Student: What chemical problem does this site on peptide deformylase, from an unclassified Chloroflexota bacterium, pose for a 69-residue minibinder?

The target sequence: MAIRQIGDPVLHAPAKRPTLPKAELEALVARMFASMVAAQGIGIAAPQVGVALRIAIMDVDEAGIVAIDPRIEWTSDELEDTSEGCLSVRGFYGMLQRPAAARLVALDLNARRFTLEGDELGAQCMLHETDHLSGTLYVQHLRSREDLRSVDPDETEEVTA

The starting binder: RKIKKISIFVFEVKSEDGKPPFLLVVFKVYFEDGSVKLNLEFIDEEEFDGLEERIEELLREFLKEVEKQ

A model of the two together, with the target as the first chain:
Amino acid sequence: MAIRQIGDPVLHAPAKRPTLPKAELEALVARMFASMVAAQGIGIAAPQVGVALRIAIMDVDEAGIVAIDPRIEWTSDELEDTSEGCLSVRGFYGMLQRPAAARLVALDLNARRFTLEGDELGAQCMLHETDHLSGTLYVQHLRSREDLRSVDPDETEEVTA
Amino acid sequence: RKIKKISIFVFEVKSEDGKPPFLLVVFKVYFEDGSVKLNLEFIDEEEFDGLEERIEELLREFLKEVEKQ
């Protein structure tokens, strides 16, 4: 499945709260998961597979967390430097500054509310994926041109979402 | 590889307090075989007066690199 790349309109506009039946949500999530795994990502948002819905998968440490209509409820005042890649900005990674910790509230596939808290890569993934649902890519948070790097063909990007 | 289409996108990167804005320029090259290649460039505020010329220059440089591959 083709991952949509920067410039595709679906990536640059706010996504909508899903109203799909559970079976359709499950089918979409399966497609998203397959696309994420094939591209070796640790997260993916529905706009990246061409669907303008507020759905994300966060797979840090293979957690496979599916979040329906996720919202960032809280972020720390403390910031940390991150190194981020995105499946929709192929061939690049960037150095950003993000909150060191975050709390996310979402629905699961059974429409039950849950909260996810994290720091380090967990917080980074939550913020990265929820940005996609607002039409924001990480490159829009860069502080300078020197913070955007191209990926050496022989180099492995540690985290990509 | 034969080029099918080139798309150019320009995004303003929001400045924080006291920081000047800059532009993110994306060159998106579509090839006849269905593959896509990206190049991302930044244009600082001091270059805004010649923006069109600067974008054309950057595109020309990128296309030279594409042809080497």
């Amino acid at each position: 499945m083709a991952i949509r790349q920067i410039g595709d309109p679906v990536l640059h506009a706010p996504a909508k709260r899903p109203t799909l039946p559970k079976a359709e949500l499950e089918a979409l999530v399966a497609r998203m998961f397959a696309s994420m795994v094939a591209a070796q990502g640790i997260g993916i948002a529905a706009p990246q597979v061409g669907v303008a819905l507020r759905i994300a998968i966060m797979d840090v440490d293979e957690a496979g967390i599916v979040a329906i209509d996720p919202r960032i409820e809280w972020t720390s005042d403390e910031l940390e430097d991150t190194s981020e890649g995105c499946l929709s900005v192929r061939g690049f990674y960037g150095m950003l500054q993000r909150p060191a910790a975050a709390r996310l509230v979402a629905l699961d596939l059974n429409a039950r509310r849950f909260t996810l808290e994290g720091d380090e890569l967990g917080a980074q993934c939550m913020l990265h994926e929820t940005d996609h649902l607002s039409g924001t890519l990480y490159v829009q948070h860069l502080r300078s041109r020197e913070d955007l790097r191209s990926v050496d063909p022989d180099e492995t990007e540690e985290v990509t979402a | 590889r034969k080029i099918k289409k080139i798309s150019i996108f320009v995004f303003e990167v929001k400045s924080e307090d006291g920081k000047p804005p800059f532009l993110l320029v994306v060159f998106k090259v579509y090839f006849e075989d269905g593959s896509v290649k990206l190049n991302l460039e930044f244009i600082d505020e001091e270059e805004f007066d010649g923006l069109e010329e600067r974008i054309e220059e950057l595109l020309r440089e990128f296309l030279k690199e594409v042809e080497k591959q």

Tutor: The site mixes greasy side chains with exposed backbone and arginines, so a binder has to cover nonpolar surface without stranding polar groups. The starting design lays three strands across the target's Ile6, Val89, Phe92, Val139 and Leu148, with His12, Gln140 and Arg145 nearby. Every structure and binding effect discussed here is predicted rather than measured.

Student: Any binding penalty in the first trial, from arginine in place of Leu38 and methionine in place of Phe42?

Tutor: Yes, a predicted penalty. Leu38 covers the target's Ile6, Val89 and Arg90, and Phe42 its Leu142, Arg145 and Leu148. The variant cannot be placed reliably, so a poorly accommodated charge is only one possible cause.

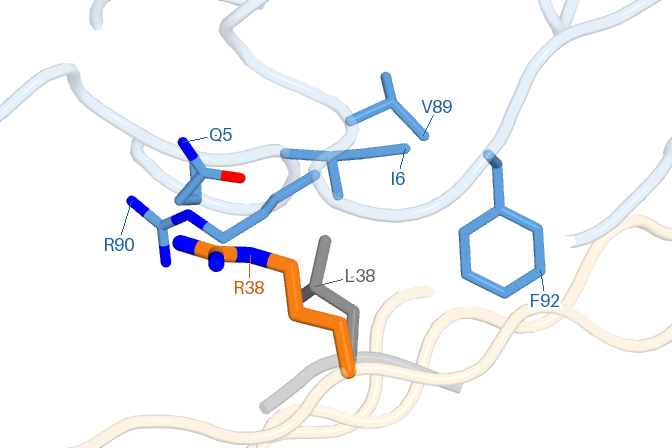
Arginine in place of Leu38, laid onto the earlier pose near target Ile6, Val89 and Arg90, with the old side chain gray, the new orange and target residues blue. Only one of the repeated predictions is pictured each time, with dashes for its possible hydrogen bonds; a bond that most other predictions lack is treated as absent in the text.

Student: Is the interaction likely to be reinforced by leucine in place of Phe11 and threonine in place of Val13?

Tutor: Yes, likely reinforced, making this the current lead. Leu11 keeps the target's Ile6 and His12 and adds Gln140, which position 13 still touches. The binder's Glu12 and Lys14 gain backbone hydrogen bonds to Gln140, suggesting that the pair seats this segment better.

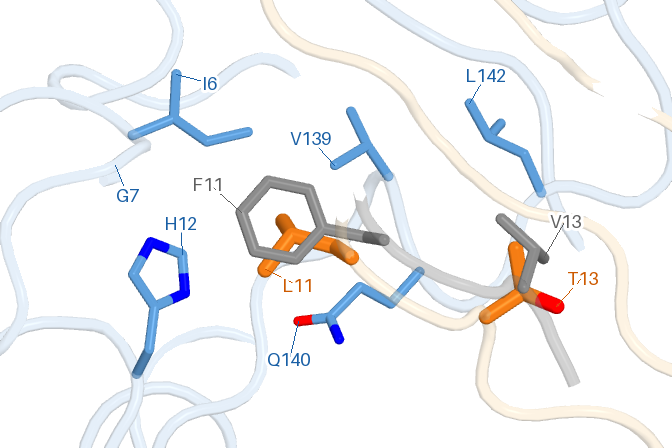
Leucine in place of Phe11 and threonine in place of Val13, near target Ile6, His12 and Gln140.

Student: Would you expect isoleucine in place of Val26 and leucine in place of Lys28 to destabilise the complex?

Tutor: Yes, it is likely destabilised. Position 26 still meets the target's Ile6, but leucine's side chain cannot reproduce lysine's hydrogen bond to that residue's backbone, which may explain the loss.

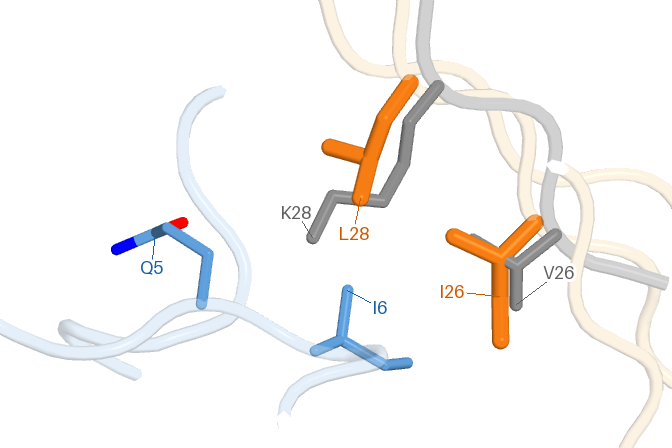
Isoleucine in place of Val26 and leucine in place of Lys28, near target Gln5 and Ile6.

Student: Any penalty from asparagine in place of Phe9, tyrosine in place of Leu11, isoleucine in place of Lys14 and arginine in place of Leu38?

Tutor: Yes, a large predicted penalty. The original residues touch the target's Gly7, His12, Gln140 and Ile6, among others. No dependable pose emerges, so the blame cannot be divided.

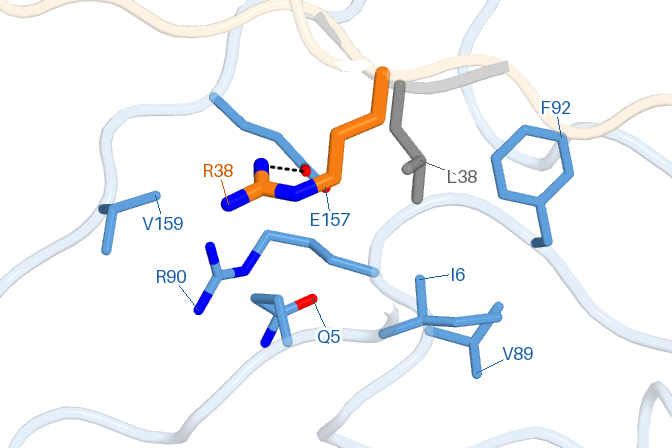
Arginine in place of Leu38, near target Ile6, Val89 and Phe92.

Student: Is binding likely to be reinforced by leucine in place of Phe9 and serine in place of Asn39?

Tutor: No, likely undermined. Leu9 keeps the target's Gly7 and adds His12, while Ser39 gives up a faint contact with its Phe92. The binder's Leu38 and Leu40 both leave target Val89, perhaps outweighing the gain.

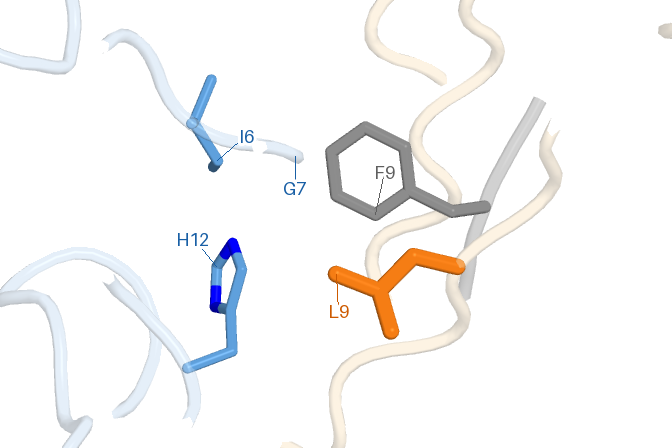
Leucine in place of Phe9, near target Gly7 and His12.

Student: Would tyrosine in place of Leu11, tyrosine in place of Glu16, methionine in place of Phe42 and proline in place of Asp44 destabilise the complex?

Tutor: No, it is likely stabilised, and all four enter the current lead. Tyr11 hydrogen-bonds to the target's His12. Where Glu16 only grazes target Arg143, Tyr16 rests against Leu79, Arg98, Pro99 and His141 and hydrogen-bonds to Arg98. A ring with a polar tip plausibly suits both mixed surfaces, though no mutation is isolated. Met42 keeps most of phenylalanine's contacts, and position 44 still makes no lasting ones.

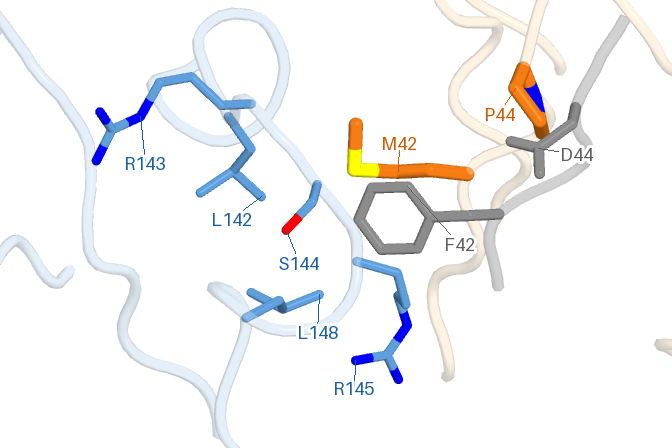
Methionine in place of Phe42 and proline in place of Asp44, with target Leu142, Ser144 and Arg145.

Student: Any binding penalty from tryptophan in place of Phe9 and valine in place of Tyr16?

Tutor: Yes, a large one is predicted. Trp9 adds contact with target His12, but the binder shifts and its Tyr11 loses that partner. Val16 keeps none of tyrosine's contacts, probably for lack of reach.

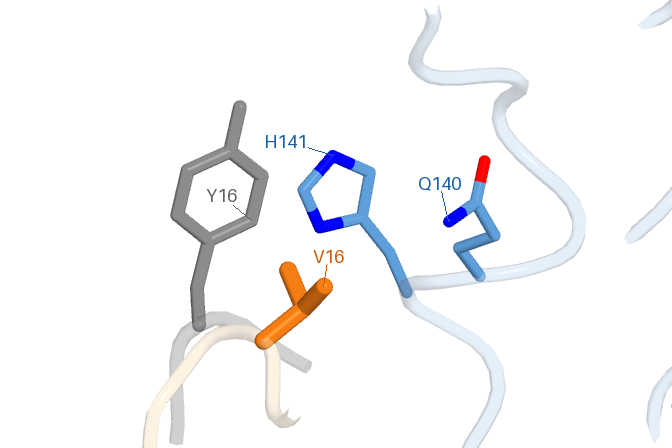
Valine in place of Tyr16, with target Gln140 and His141 and the old binder laid onto the new pose.

Student: Is the interaction likely to be reinforced by histidine in place of Tyr11, tryptophan in place of Tyr16, asparagine in place of Asp17 and valine in place of Leu24?

Tutor: No, likely badly undermined. This trial replaces both hydrogen-bonding tyrosines and shortens the side chain against target Val139. Without a trustworthy pose, the new contacts are unknown.

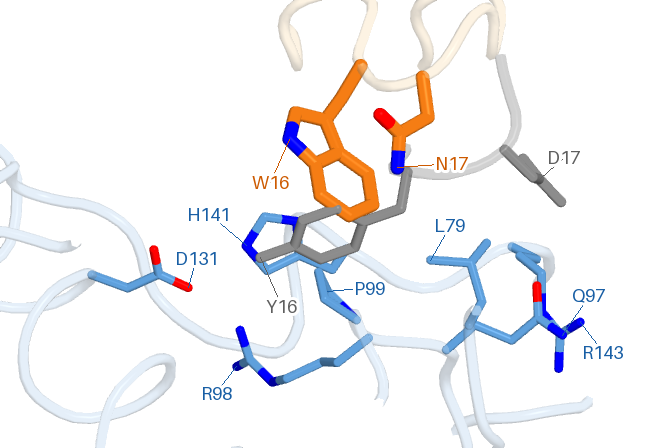
Tryptophan in place of Tyr16 and asparagine in place of Asp17, laid onto the earlier pose near target Leu79, Arg98 and His141.

Student: Would asparagine in place of Thr13, histidine in place of Tyr16, arginine in place of Lys19 and lysine in place of Glu41 destabilise the complex?

Tutor: Yes, it is likely greatly destabilised. Asn13 and Arg19 find target backbone in a shifted pose, but His16 loses tyrosine's contacts and Lys41 forfeits a salt bridge to target Arg145. The backbone bonds from binder residues 12 and 14 also disappear.

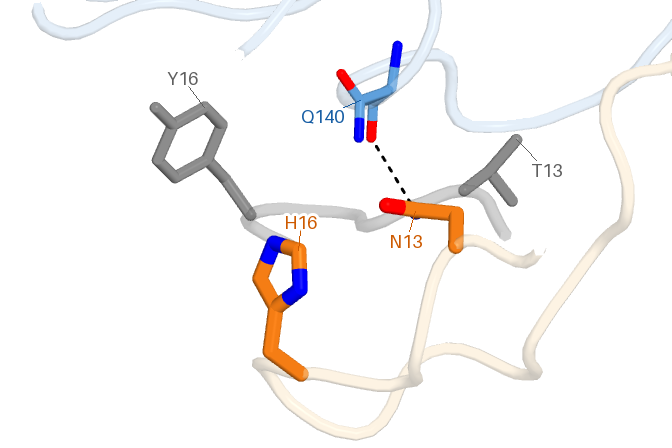
Asparagine in place of Thr13 and histidine in place of Tyr16, with target Gln140 and the old binder laid onto the new pose.

Student: Any penalty from glutamate in place of Tyr11 and arginine in place of Glu12?

Tutor: Yes, a heavy predicted penalty. Glu11 still hydrogen-bonds to target His12 but lacks the ring's packing. Binder residues 12 and 14 lose their backbone bonds to the target's Gln140 and His141, so the whole segment seems to loosen.

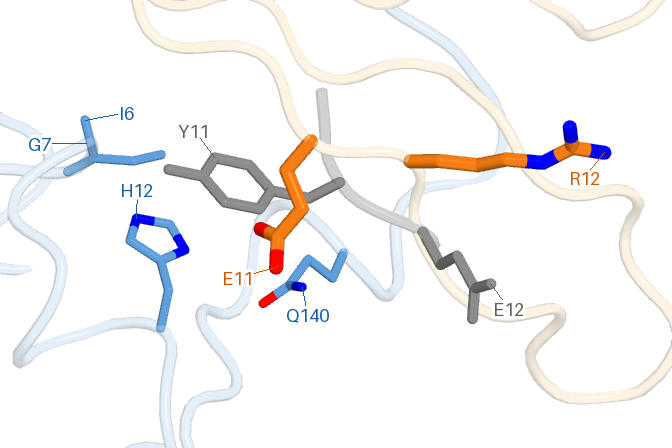
Glutamate in place of Tyr11 and arginine in place of Glu12, with target His12 and Gln140.

Student: Is binding likely to be reinforced by methionine in place of both Leu40 and Glu41?

Tutor: No, likely much weakened. Met40 covers the same nonpolar residues, but the target's Arg145 loses its hydrogen bond with position 40's backbone and its salt bridge with Glu41. Packing alone appears insufficient here.

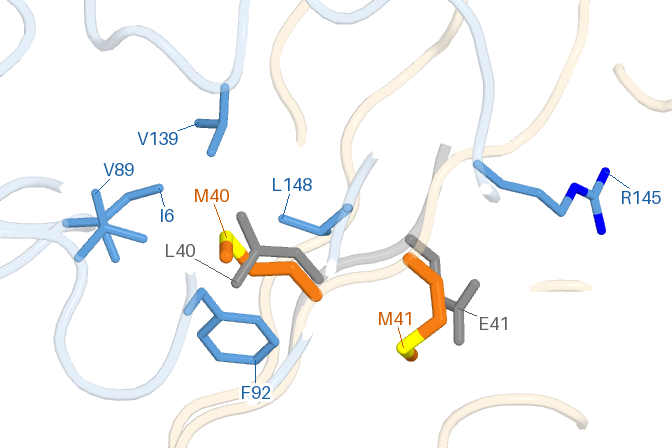
Methionine in place of Leu40 and Glu41, with target Phe92, Val139 and Arg145.

Student: Would you expect lysine in place of Tyr16 and aspartate in place of Phe22 to destabilise the complex?

Tutor: No, stability likely stays about the same, and the current lead stands. Asp22 hardly reaches target Arg143, Phe22's partner, but Lys16 lies against that arginine and hydrogen-bonds to its backbone, perhaps offsetting the lost tyrosine contacts.

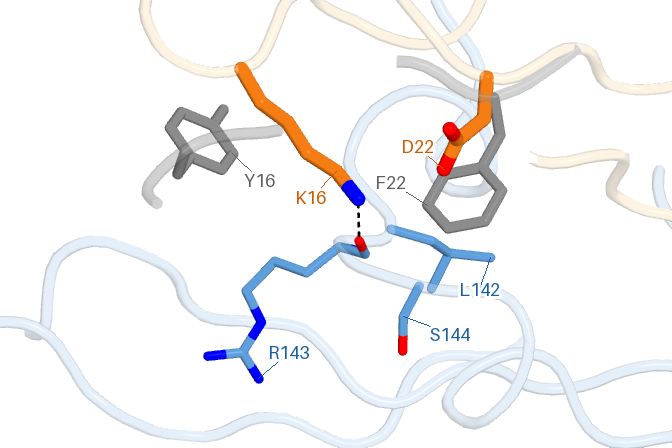
Lysine in place of Tyr16 and aspartate in place of Phe22, with target Arg143 and the old binder laid onto the new pose.

Student: Any penalty from tryptophan in place of Phe22 and phenylalanine in place of Leu24?

Tutor: Yes, a large one is expected. Trp22 trades the target's Arg143 for Ser144, while Phe24 stays on Val139. The binder's Tyr16 loses target Leu79 and its Leu40 loses target Val89, so the added bulk may disturb the fit.

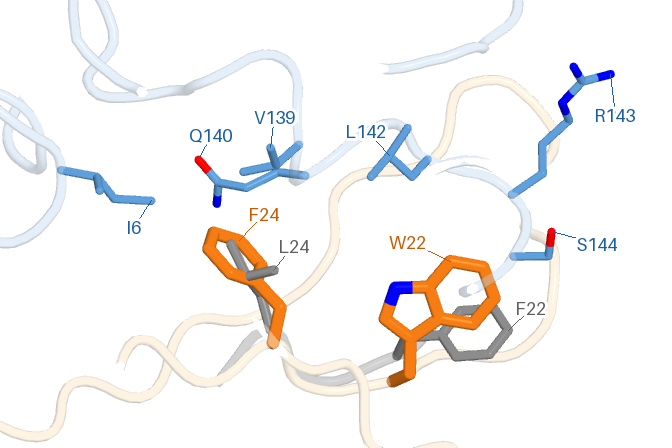
Tryptophan in place of Phe22 and phenylalanine in place of Leu24, near target Val139, Arg143 and Ser144.

Student: Is the interaction likely to be reinforced by arginine in place of Phe9, leucine in place of Lys28, methionine in place of Leu40 and phenylalanine in place of Met42?

Tutor: No, likely severely undermined. The lysine that bonds to target Ile6 is gone again, but the pose is too uncertain for contacts to explain the result.

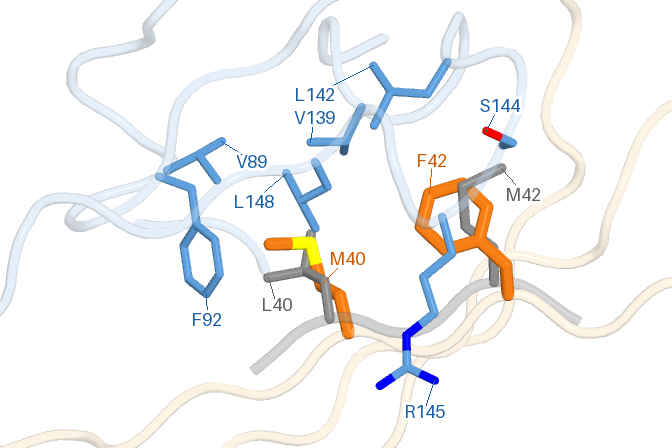
Methionine in place of Leu40 and phenylalanine in place of Met42, with target Phe92, Leu142 and Arg145.

Student: Would glutamate in place of Asp17 and arginine in place of Glu41 destabilise the complex?

Tutor: Yes, likely by a lot. Position 17 stays marginal, while Arg41 cannot form glutamate's salt bridge with target Arg145, and the binder's Leu40 loses its backbone bond there. A new bridge from binder Glu47 apparently fails to compensate.

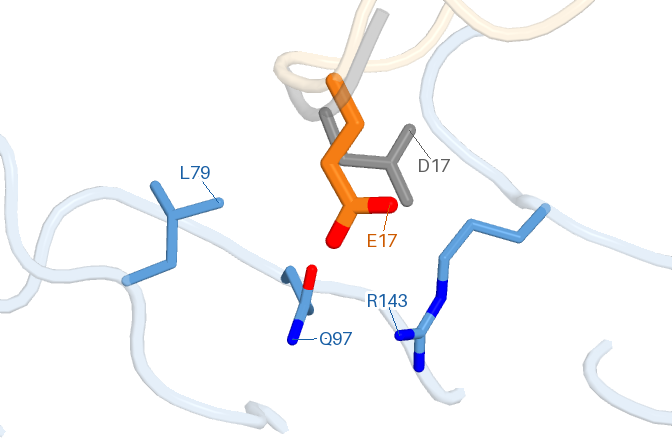
Glutamate in place of Asp17, near target Leu79, Gln97 and Arg143.

Student: Any penalty from glutamate in place of Thr13, arginine in place of Lys14, glutamate in place of Lys28 and tyrosine in place of Leu38?

Tutor: Yes, a steep predicted penalty. Arg14 and Tyr38 add hydrogen bonds to the target's Thr136 and Arg90, respectively. However, Glu13 only brushes target Gln140 and Glu28 loses the bond to target Ile6, losses that may matter more.

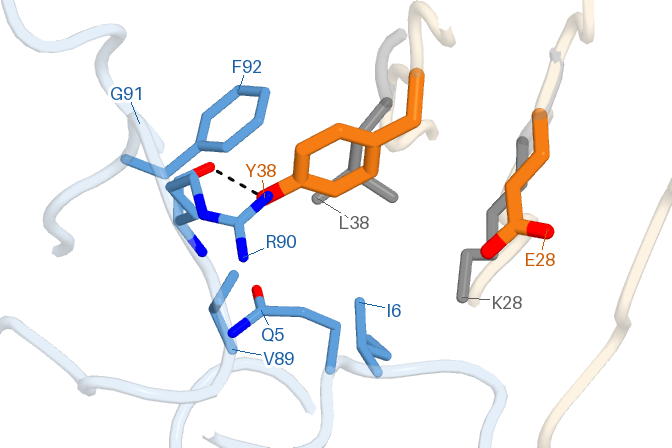
Glutamate in place of Lys28 and tyrosine in place of Leu38, near target Ile6, Arg90 and Phe92.

Student: Is binding likely to be reinforced by isoleucine in place of Lys14 and asparagine in place of Phe22?

Tutor: Yes, likely reinforced, and both join the current lead. Ile14 keeps the backbone bonds and adds packing against the target's Thr136 and His141, while Asn22 largely withdraws from its Arg143. The binder's Tyr16 also reaches target Gln97. A snugger loop is plausible, but the credit belongs to the pair.

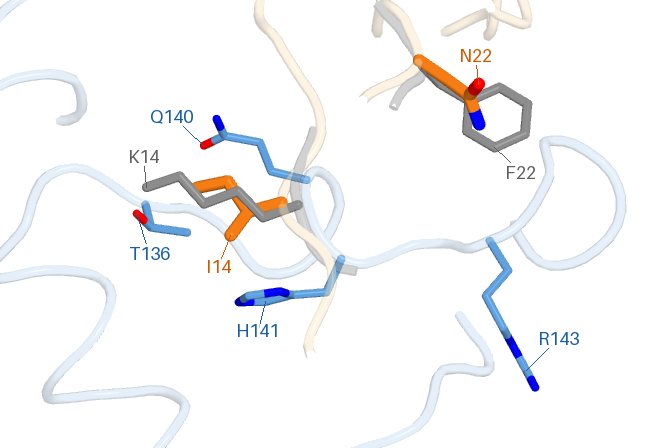
Isoleucine in place of Lys14 and asparagine in place of Phe22, near target Thr136, His141 and Arg143.

Student: Would tryptophan in place of Tyr11, tyrosine in place of Glu12, glutamine in place of Ile14 and glutamate in place of Leu40 destabilise the complex?

Tutor: Yes, it is likely greatly destabilised, and no convincing pose appears. Leu40 sits among the target's Phe92, Val139 and Leu148, where burying a carboxylate should be costly, although the other mutations may contribute.

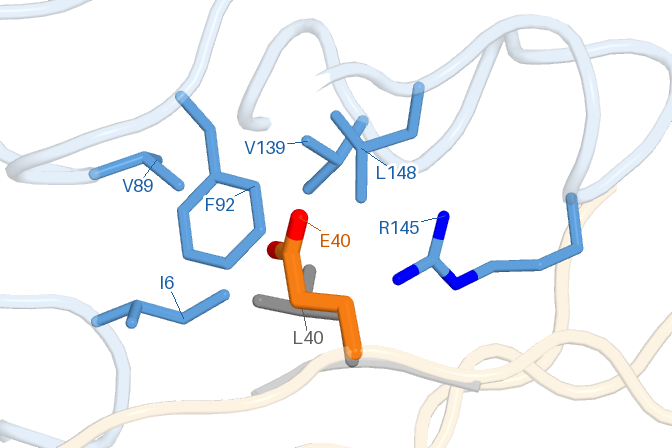
Glutamate in place of Leu40, laid onto the earlier pose near target Phe92, Val139 and Leu148.

Student: Any binding penalty from phenylalanine in place of Tyr30 and arginine in place of Leu38?

Tutor: Yes, a large predicted penalty. Neither residue at position 30 holds a target contact, whereas Arg38 leaves the target's Ile6 and Phe92 for Gln5. That greasy patch probably suits leucine better.

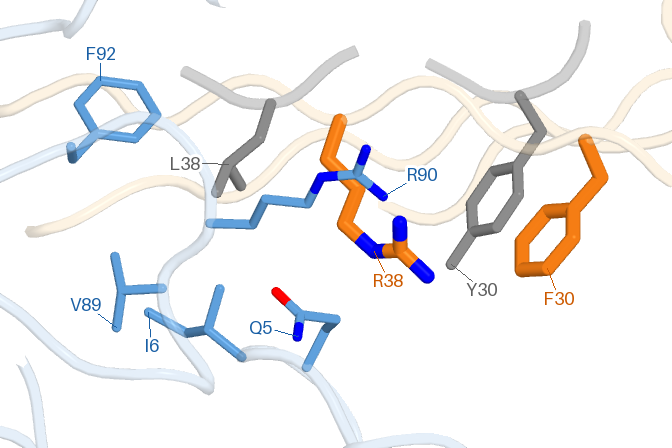
Phenylalanine in place of Tyr30 and arginine in place of Leu38, with target Gln5, Ile6 and Phe92.

Student: Which design comes out best overall?

Tutor: The current lead, which carries Tyr11, Thr13, Ile14, Tyr16, Asn22, Met42 and Pro44. It is predicted to bind far better than the start, with a confidently modelled interface.

Its sequence: RKIKKISIFVYETISYDGKPPNLLVVFKVYFEDGSVKLNLEMIPEEEFDGLEERIEELLREFLKEVEKQ

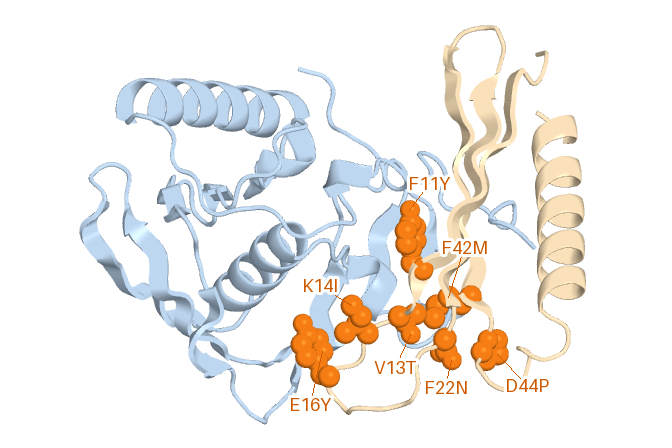
The whole final complex, with the target pale blue, the binder pale orange and side chains that differ from the start as orange spheres.

Student: So what does this target want from a binder?

Tutor: The predictions favor nonpolar side chains at binder positions 24, 26, 38 and 40, covering the target's Ile6, Phe92, Val139 and Leu148, flanked by the binder's Phe9 and Met42. Around these they favor well-placed polar partners: Lys28 for the backbone of target Ile6, Glu41 for target Arg145 and Tyr11 for target His12. Binder residues 12 to 14 hold the target's Gln140 and His141 through backbone bonds and compact packing. Tyr16 suits the patch around target Arg98, although lysine, paired with Asp22, does about as well through other contacts.

They disfavor charge at 38 or 40, losing the lysine at 28 or the acid at 41, and extra bulk at 22 and 24 together. Since every trial combines mutations, each preference remains an inference.